Refining a nanobody against ApaG

The target was ApaG, a small bacterial protein built mainly from β-strands. The site addressed by the nanobody binder was a stretch of strand surface with adjoining loops and a short helix.

Target sequence: MNSTTTQGVTVSVSTSYLSEYSSPNQEHFVFAYRIDIRNHSEYTVKLLRRHWHIYDANGVVREVEGEGVVGQQPTLEPGDAHQYVSGCNLKTGIGKMRGTYLMERVADGRTFEVEIPEFTLVVPFRLN

Starting binder sequence: QVQLVESGGGSVQAGGSLRLSCAASGRTSKIINMAWFRQAPGKERENVAVINLIFDYTYYAESVKGRFTISRDNAKNTVYLQMNSLKPEDTAVYYCAAPLKFSFDPFSPSAYDYWGQGTQVTVSS

Residues are numbered sequentially along each chain, not by an antibody scheme. All structures and effects described here came from a predictive model and may not reflect real binding.

At the start, Lys30 and Ile32 in the binder's first recognition loop, CDR1, lay against target Tyr21. In CDR2, Ile54 also met Tyr21, Phe55 covered target Ala32 and Val85, and Tyr57 touched target Val70. CDR3 added contacts through Lys101, Phe102 and Phe104. This design served as the first lead.

Trial 1 combined Asn52Glu in CDR2 with Phe104Glu in CDR3, and the predicted effect was to improve binding. Phe104 had rested on target Ile54, Val64 and Cys88; the glutamate kept Val64 and formed a hydrogen bond from its backbone to target Arg50. Glu52 reached target Val85, whereas the asparagine had lacked a steady partner. Binder Tyr57 also gained target Gln83 and Tyr84, suggesting a better fit along that strand. Neither replacement could be credited alone, and both entered the current lead.

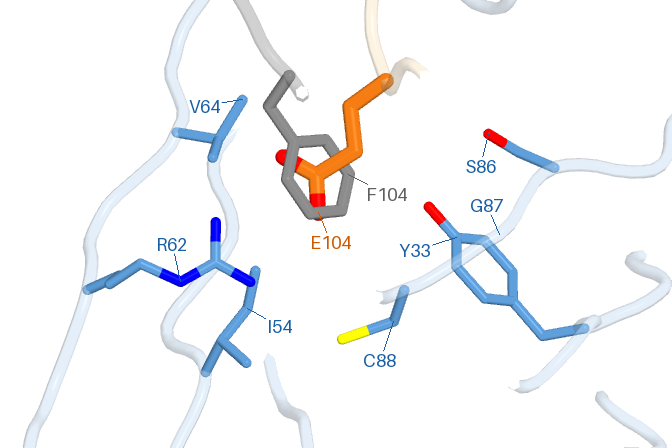
Phe104Glu, with the old side chain in gray, the new one in orange and target residues, including Ile54, Val64 and Cys88, in blue. Each close-up shows one of several predicted models, with close polar atoms joined by dashes; the text counts only contacts that most of the models share.

Trial 2 tested Lys30Leu in CDR1, which counted as a loss for predicted binding. The lysine had lain against target Tyr21 and made hydrogen bonds to Ser23 and the backbone of Ser22. The variant could not be placed reliably on the target and was dropped. A leucine side chain cannot form hydrogen bonds, so those polar links probably helped anchor this arrangement.

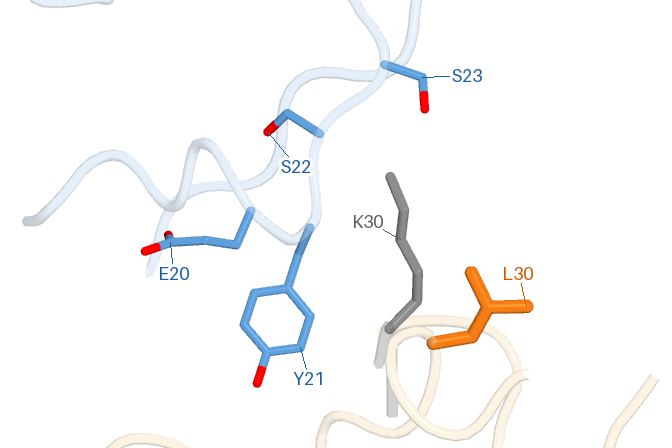
Lys30Leu beside target Glu20, Tyr21, Ser22 and Ser23.

Trial 3 built Tyr59Met and Phe102Tyr into the current lead, giving a much weaker predicted binder. In CDR2, Tyr59 had touched target Val70, Gln72 and Tyr84 and hydrogen-bonded to the Val85 backbone. In CDR3, Phe102 had covered target Val30, Ser86 and Gly87. No dependable complex emerged, and the pair was discarded. Losing the ring and hydroxyl at 59, or having to bury a new hydroxyl at 102, might have been responsible.

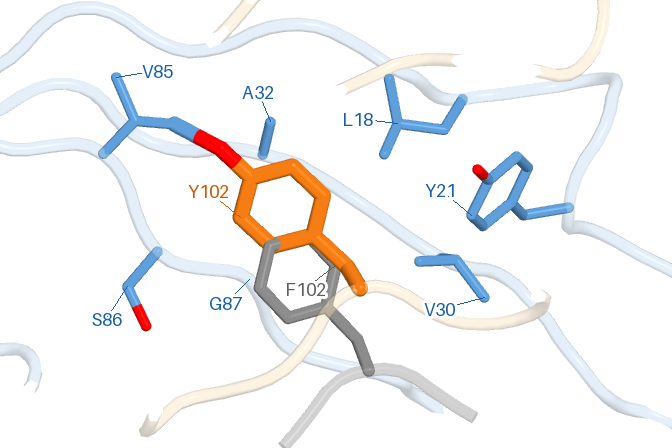
Phe102Tyr among target residues including Leu18, Val30, Ser86 and Gly87.

Trial 4 paired Phe55Trp with Phe102Ser, and the expected effect was a large reduction in binding. Binder Phe55 had leaned on target Arg34 and Val85, where tryptophan may have been too bulky. Serine at 102 removed the ring that had covered target Gly87. The variant's position on the target was uncertain, so neither explanation could be checked, and the current lead stood.

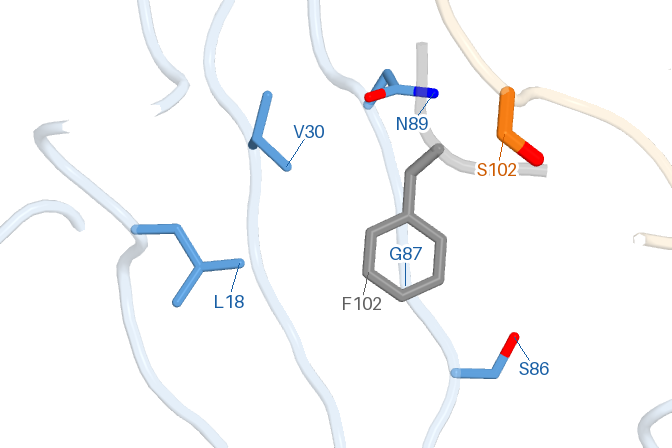
Phe102Ser, overlaid on the earlier pose, near target Val30, Ser86, Gly87 and Asn89.

Trial 5, Tyr57Val in CDR2, was best called neutral for predicted binding. Valine gave up the tyrosine's hydrogen bond to target Arg34 but still lay against Arg34, Gln83, Tyr84 and Val85. The binder shifted, bringing its Phe55 onto target Ser14 and Thr15 while its Lys30 lost the bond to target Ser23. Gains and losses apparently balanced, and the replacement was not adopted.

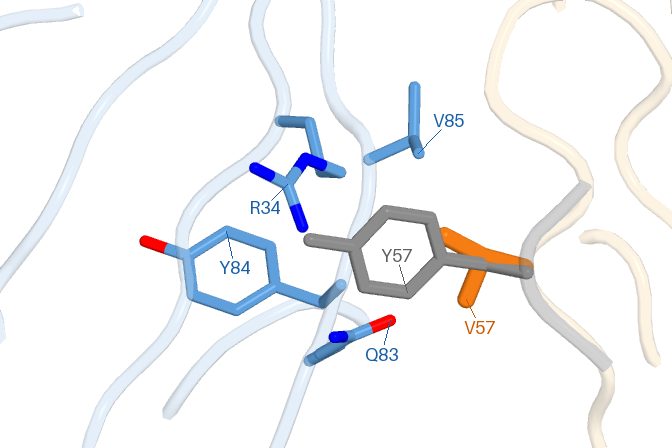
Tyr57Val, with the old binder overlaid on the new pose, beside target Arg34, Gln83, Tyr84 and Val85.

Trial 6 introduced Ile54Ala and Tyr57Leu into CDR2 of the current lead, and the modelled binder was neither stronger nor weaker. Alanine kept target Tyr21 but lost Leu18, while Leu57 retained only target Val85. Binder Phe55 picked up target Leu18 and Ala32, perhaps compensating for the smaller side chains. The current lead was unchanged.

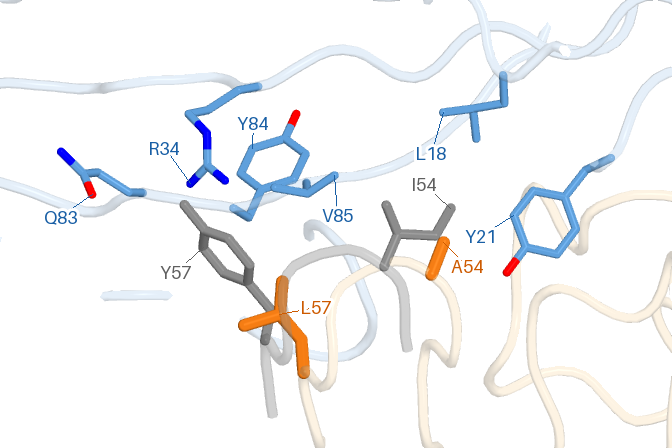
Ile54Ala and Tyr57Leu with target residues including Leu18, Tyr21, Arg34 and Val85.

Trial 7 joined Tyr57Val to Asp105Asn in CDR3, with the predicted effect of improving binding. Val57 traded the tyrosine's hydrogen bond for packing against target Arg34 and kept Gln83 and Val85. The binder shifted again, extending Phe55 to target Ser14 and Thr15 and bonding the Lys30 backbone to target Tyr21. Because Tyr57Val alone had been neutral, the gain pointed to Asp105Asn, at least in this pairing. The contacts did not explain why: aspartate had only grazed target Arg50, and asparagine had no consistent partner. Both replacements were carried forward.

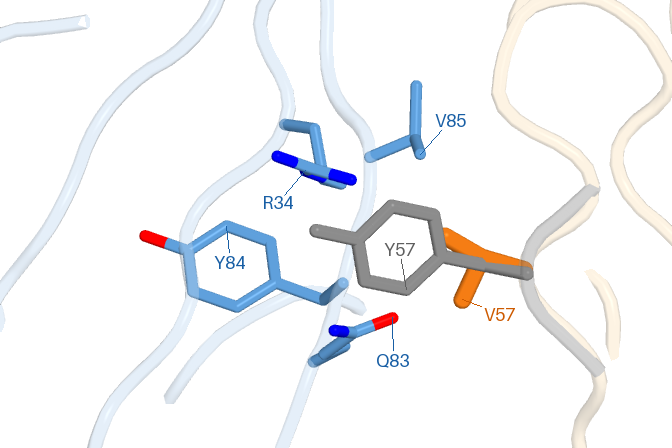
Tyr57Val near target Arg34, Gln83, Tyr84 and Val85, with the previous binder superimposed on the new pose.

Trial 8 made Ile31Phe in CDR1 and Glu52Ile in CDR2, together a heavy loss for computed binding. Ile31 had only brushed target Tyr21, and Glu52 had rested on target Val85. The variant found no convincing placement and was rejected. A larger ring at 31 or a branched, nonpolar side chain at 52 may have disturbed the loops.

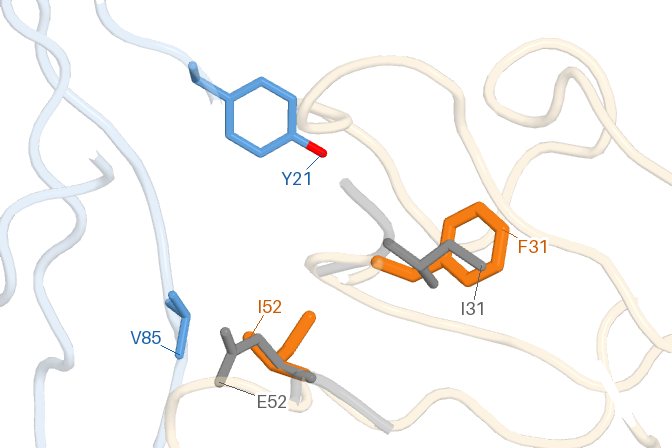
Ile31Phe and Glu52Ile, overlaid on the earlier pose, with target Tyr21 and Val85.

Trial 9 built Ile54Glu and Val57Tyr into the current lead and yielded a far weaker predicted binder. Ile54 had contacted target Leu18, and Val57 target Arg34, Gln83 and Val85; the new contacts could not be assigned reliably. A charge beside nonpolar Leu18 was plausibly costly, although the restored tyrosine might also have contributed. Neither replacement was kept.

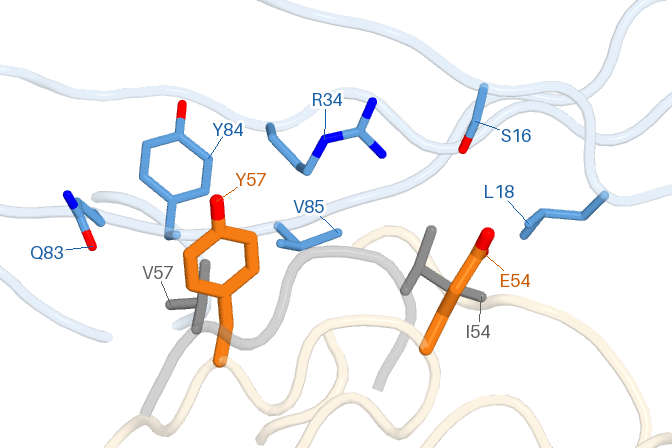
Ile54Glu and Val57Tyr among target residues including Leu18, Arg34, Gln83 and Val85.

Trial 10 tested Glu52Tyr, which did essentially nothing to predicted binding. Tyrosine lay against target Val85 as glutamate had, suggesting that this contact relied on side-chain carbon more than on charge. Elsewhere, binder Ile32 took over target Leu18 from binder Ile54. The current lead retained Glu52.

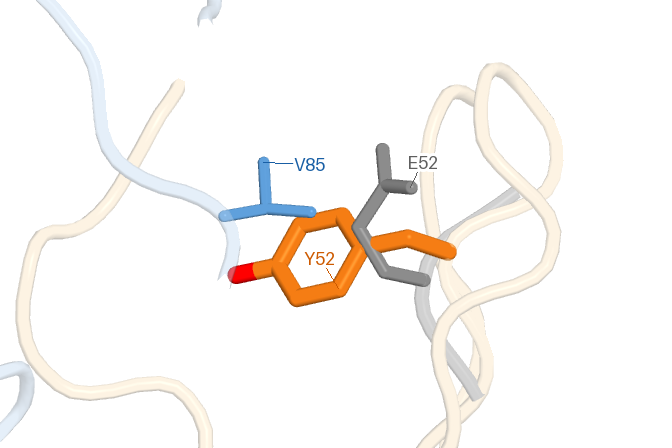
Glu52Tyr beside target Val85.

Trial 11, Pro106Val with Pro109Val in CDR3, counted as a win for modelled binding. Val106 touched target Val70 more lightly than proline had, and position 109 had no lasting contact before or after. Binder Glu104, however, now lay against target Ser86 and hydrogen-bonded to it. Proline restricts the backbone, so one or both replacements may have let the loop settle more favorably. Both joined the current lead.

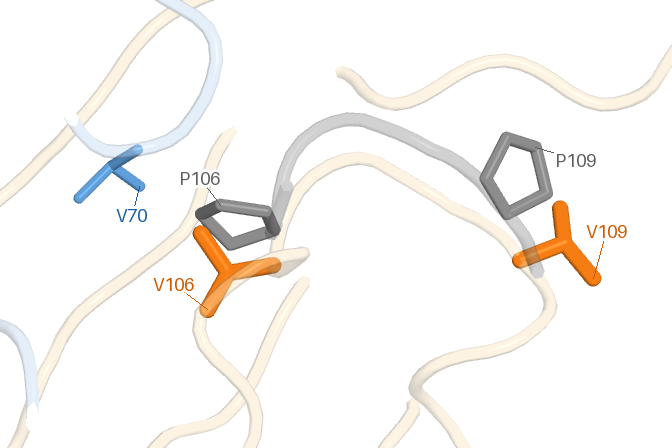
Pro106Val and Pro109Val with target Val70.

Trial 12 added Phe55Asn and Lys101Phe to the current lead, and the variant was expected to bind far more weakly. Binder Phe55 had by then spanned three target strands, touching Ser14 to Ser16, Ala32 to Arg34, and Val85, whereas Lys101 in CDR3 only skimmed target Tyr21. A small, polar asparagine could hardly cover the same surface, making it the likelier cause, though it was not tested alone. The variant had no trustworthy bound structure and was set aside.

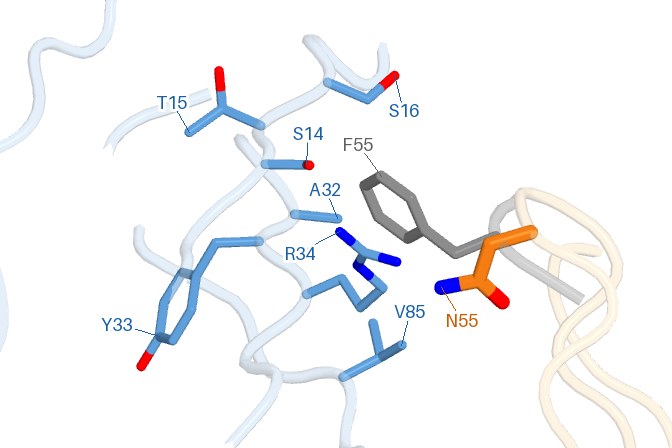
Phe55Asn, overlaid on the earlier pose, with target Ser14 to Ser16, Ala32 to Arg34, and Val85.

Trial 13 tested Tyr59Val, and the predicted effect was to reduce binding sharply. The tyrosine had lain on target Tyr84 and hydrogen-bonded to the backbone of Val85. Valine made only glancing contact with target Gln72 and Gln83, and binder Phe102 lost target Leu18. This single replacement suggested that the strand called for tyrosine's reach and hydrogen bonding. Tyr59 stayed.

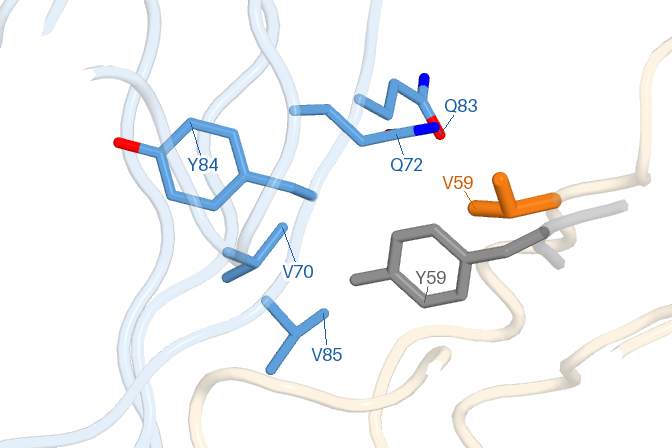
Tyr59Val with target Val70, Gln72, Gln83, Tyr84 and Val85.

Trial 14 combined Lys30Gly and Lys101Leu, a large loss for predicted binding. Gly30 preserved the backbone hydrogen bond to target Tyr21 but lost the contact with Glu20. Leu101, like lysine, scarcely reached target Tyr21. Lost packing or a more flexible CDR1 could have mattered, but these small contact changes did not fully explain the result. The pair was dropped.

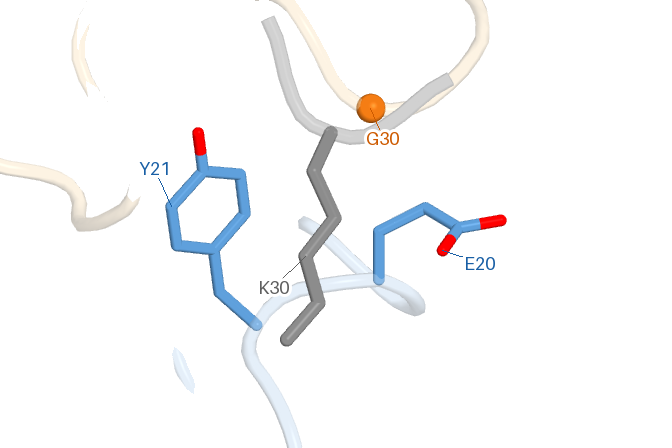
Lys30Gly beside target Glu20 and Tyr21.

Trial 15 placed Tyr59Arg and Leu100Ile in the current lead, producing a much weaker binder in the model. Arginine brushed target Val70, Gln72 and His82 to Tyr84 without reproducing the tyrosine's firm packing or its bond to the Val85 backbone. Position 100 in CDR3 stayed at the fringe of target Tyr21. Given trial 13, losing the tyrosine was the probable cause, and neither replacement was retained.

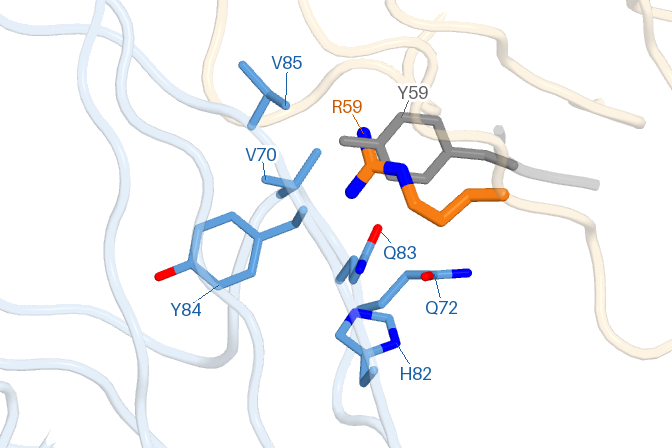
Tyr59Arg with target Val70, Gln72 and His82 to Val85.

Trial 16 repeated Lys30Leu, and its predicted effect on the current lead was to improve binding. Leucine kept the contact with target Glu20 and the backbone bond to Tyr21, and added packing against Tyr21. Binder Glu104 exchanged target Ser86 for a salt bridge with Arg50 and a backbone-to-backbone bond with Gly71, while binder Tyr59 regained target Val70. Unlike in trial 2, the lysine had no bonds to target Ser22 or Ser23 to lose, which probably explained why a nonpolar side chain now suited the helix. Leu30 was carried forward.

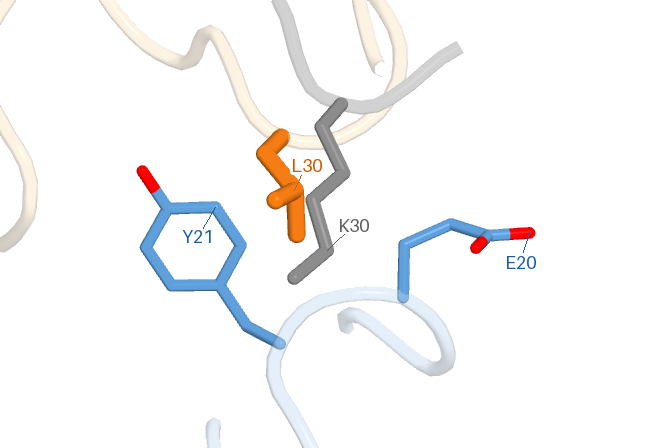
Lys30Leu beside target Glu20 and Tyr21.

Trial 17, Pro99Thr in CDR3, rated as neutral for expected binding. Proline had only grazed target Tyr21, and threonine made no steady contact. Binder Ile31 gained a backbone hydrogen bond to Tyr21 while binder Ser29 lost target Glu20, apparently an even exchange. Pro99 remained.

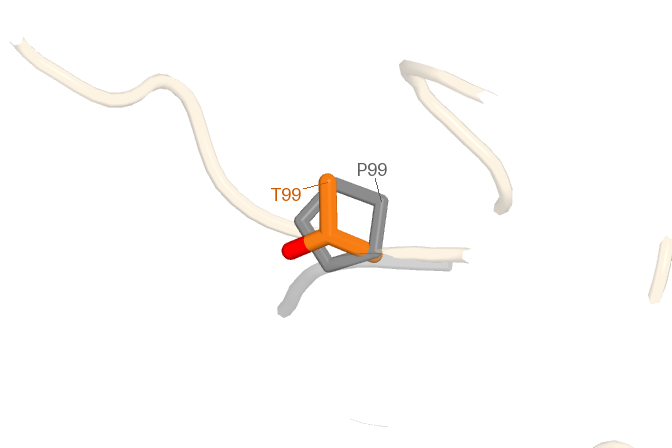
Pro99Thr, with no target residue close enough to be drawn.

The best design was therefore that of trial 16, carrying Lys30Leu, Asn52Glu, Tyr57Val, Phe104Glu, Asp105Asn, Pro106Val and Pro109Val. It was predicted to bind far better than the starting design, and its interface was modelled with confidence.

Final binder sequence: QVQLVESGGGSVQAGGSLRLSCAASGRTSLIINMAWFRQAPGKERENVAVIELIFDVTYYAESVKGRFTISRDNAKNTVYLQMNSLKPEDTAVYYCAAPLKFSENVFSVSAYDYWGQGTQVTVSS

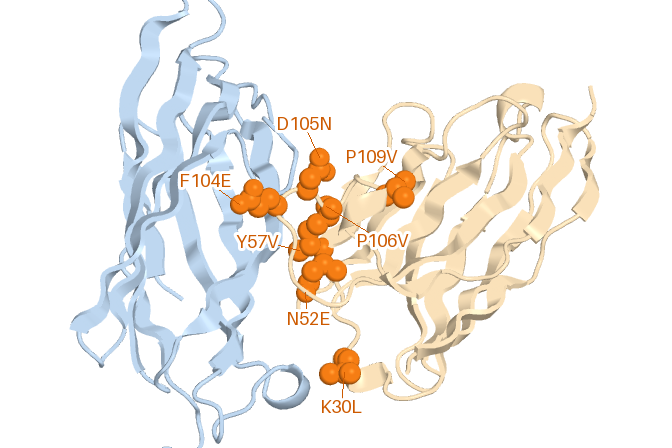
The whole final complex, with the target in pale blue, the binder in pale orange and side chains that differ from the start as orange spheres.

Against this target, the predictions favored three aromatic binder residues on the strand surface: Phe55 across three strands, Tyr59 against target Tyr84 and the Val85 backbone, and Phe102 over target Leu18, Ala32, Ser86 and Gly87. Every variant that altered one fared far worse, although only Tyr59 was tested alone. At the helix, they favored leucine at binder position 30 once lysine's polar bonds had gone. In CDR3, they favored Glu104 facing target Arg50, a neutral Asn105, and the pair of valines at 106 and 109, with the loop lying along target Val70 to Gln72.

Binder positions 52 and 57 were more permissive: glutamate or tyrosine served at 52, and tyrosine, valine or leucine at 57, all touching target Val85. The predictions argued against replacing the three aromatic residues and, less certainly because the replacements came in pairs, against glycine at 30 or a negative charge at 54 beside target Leu18.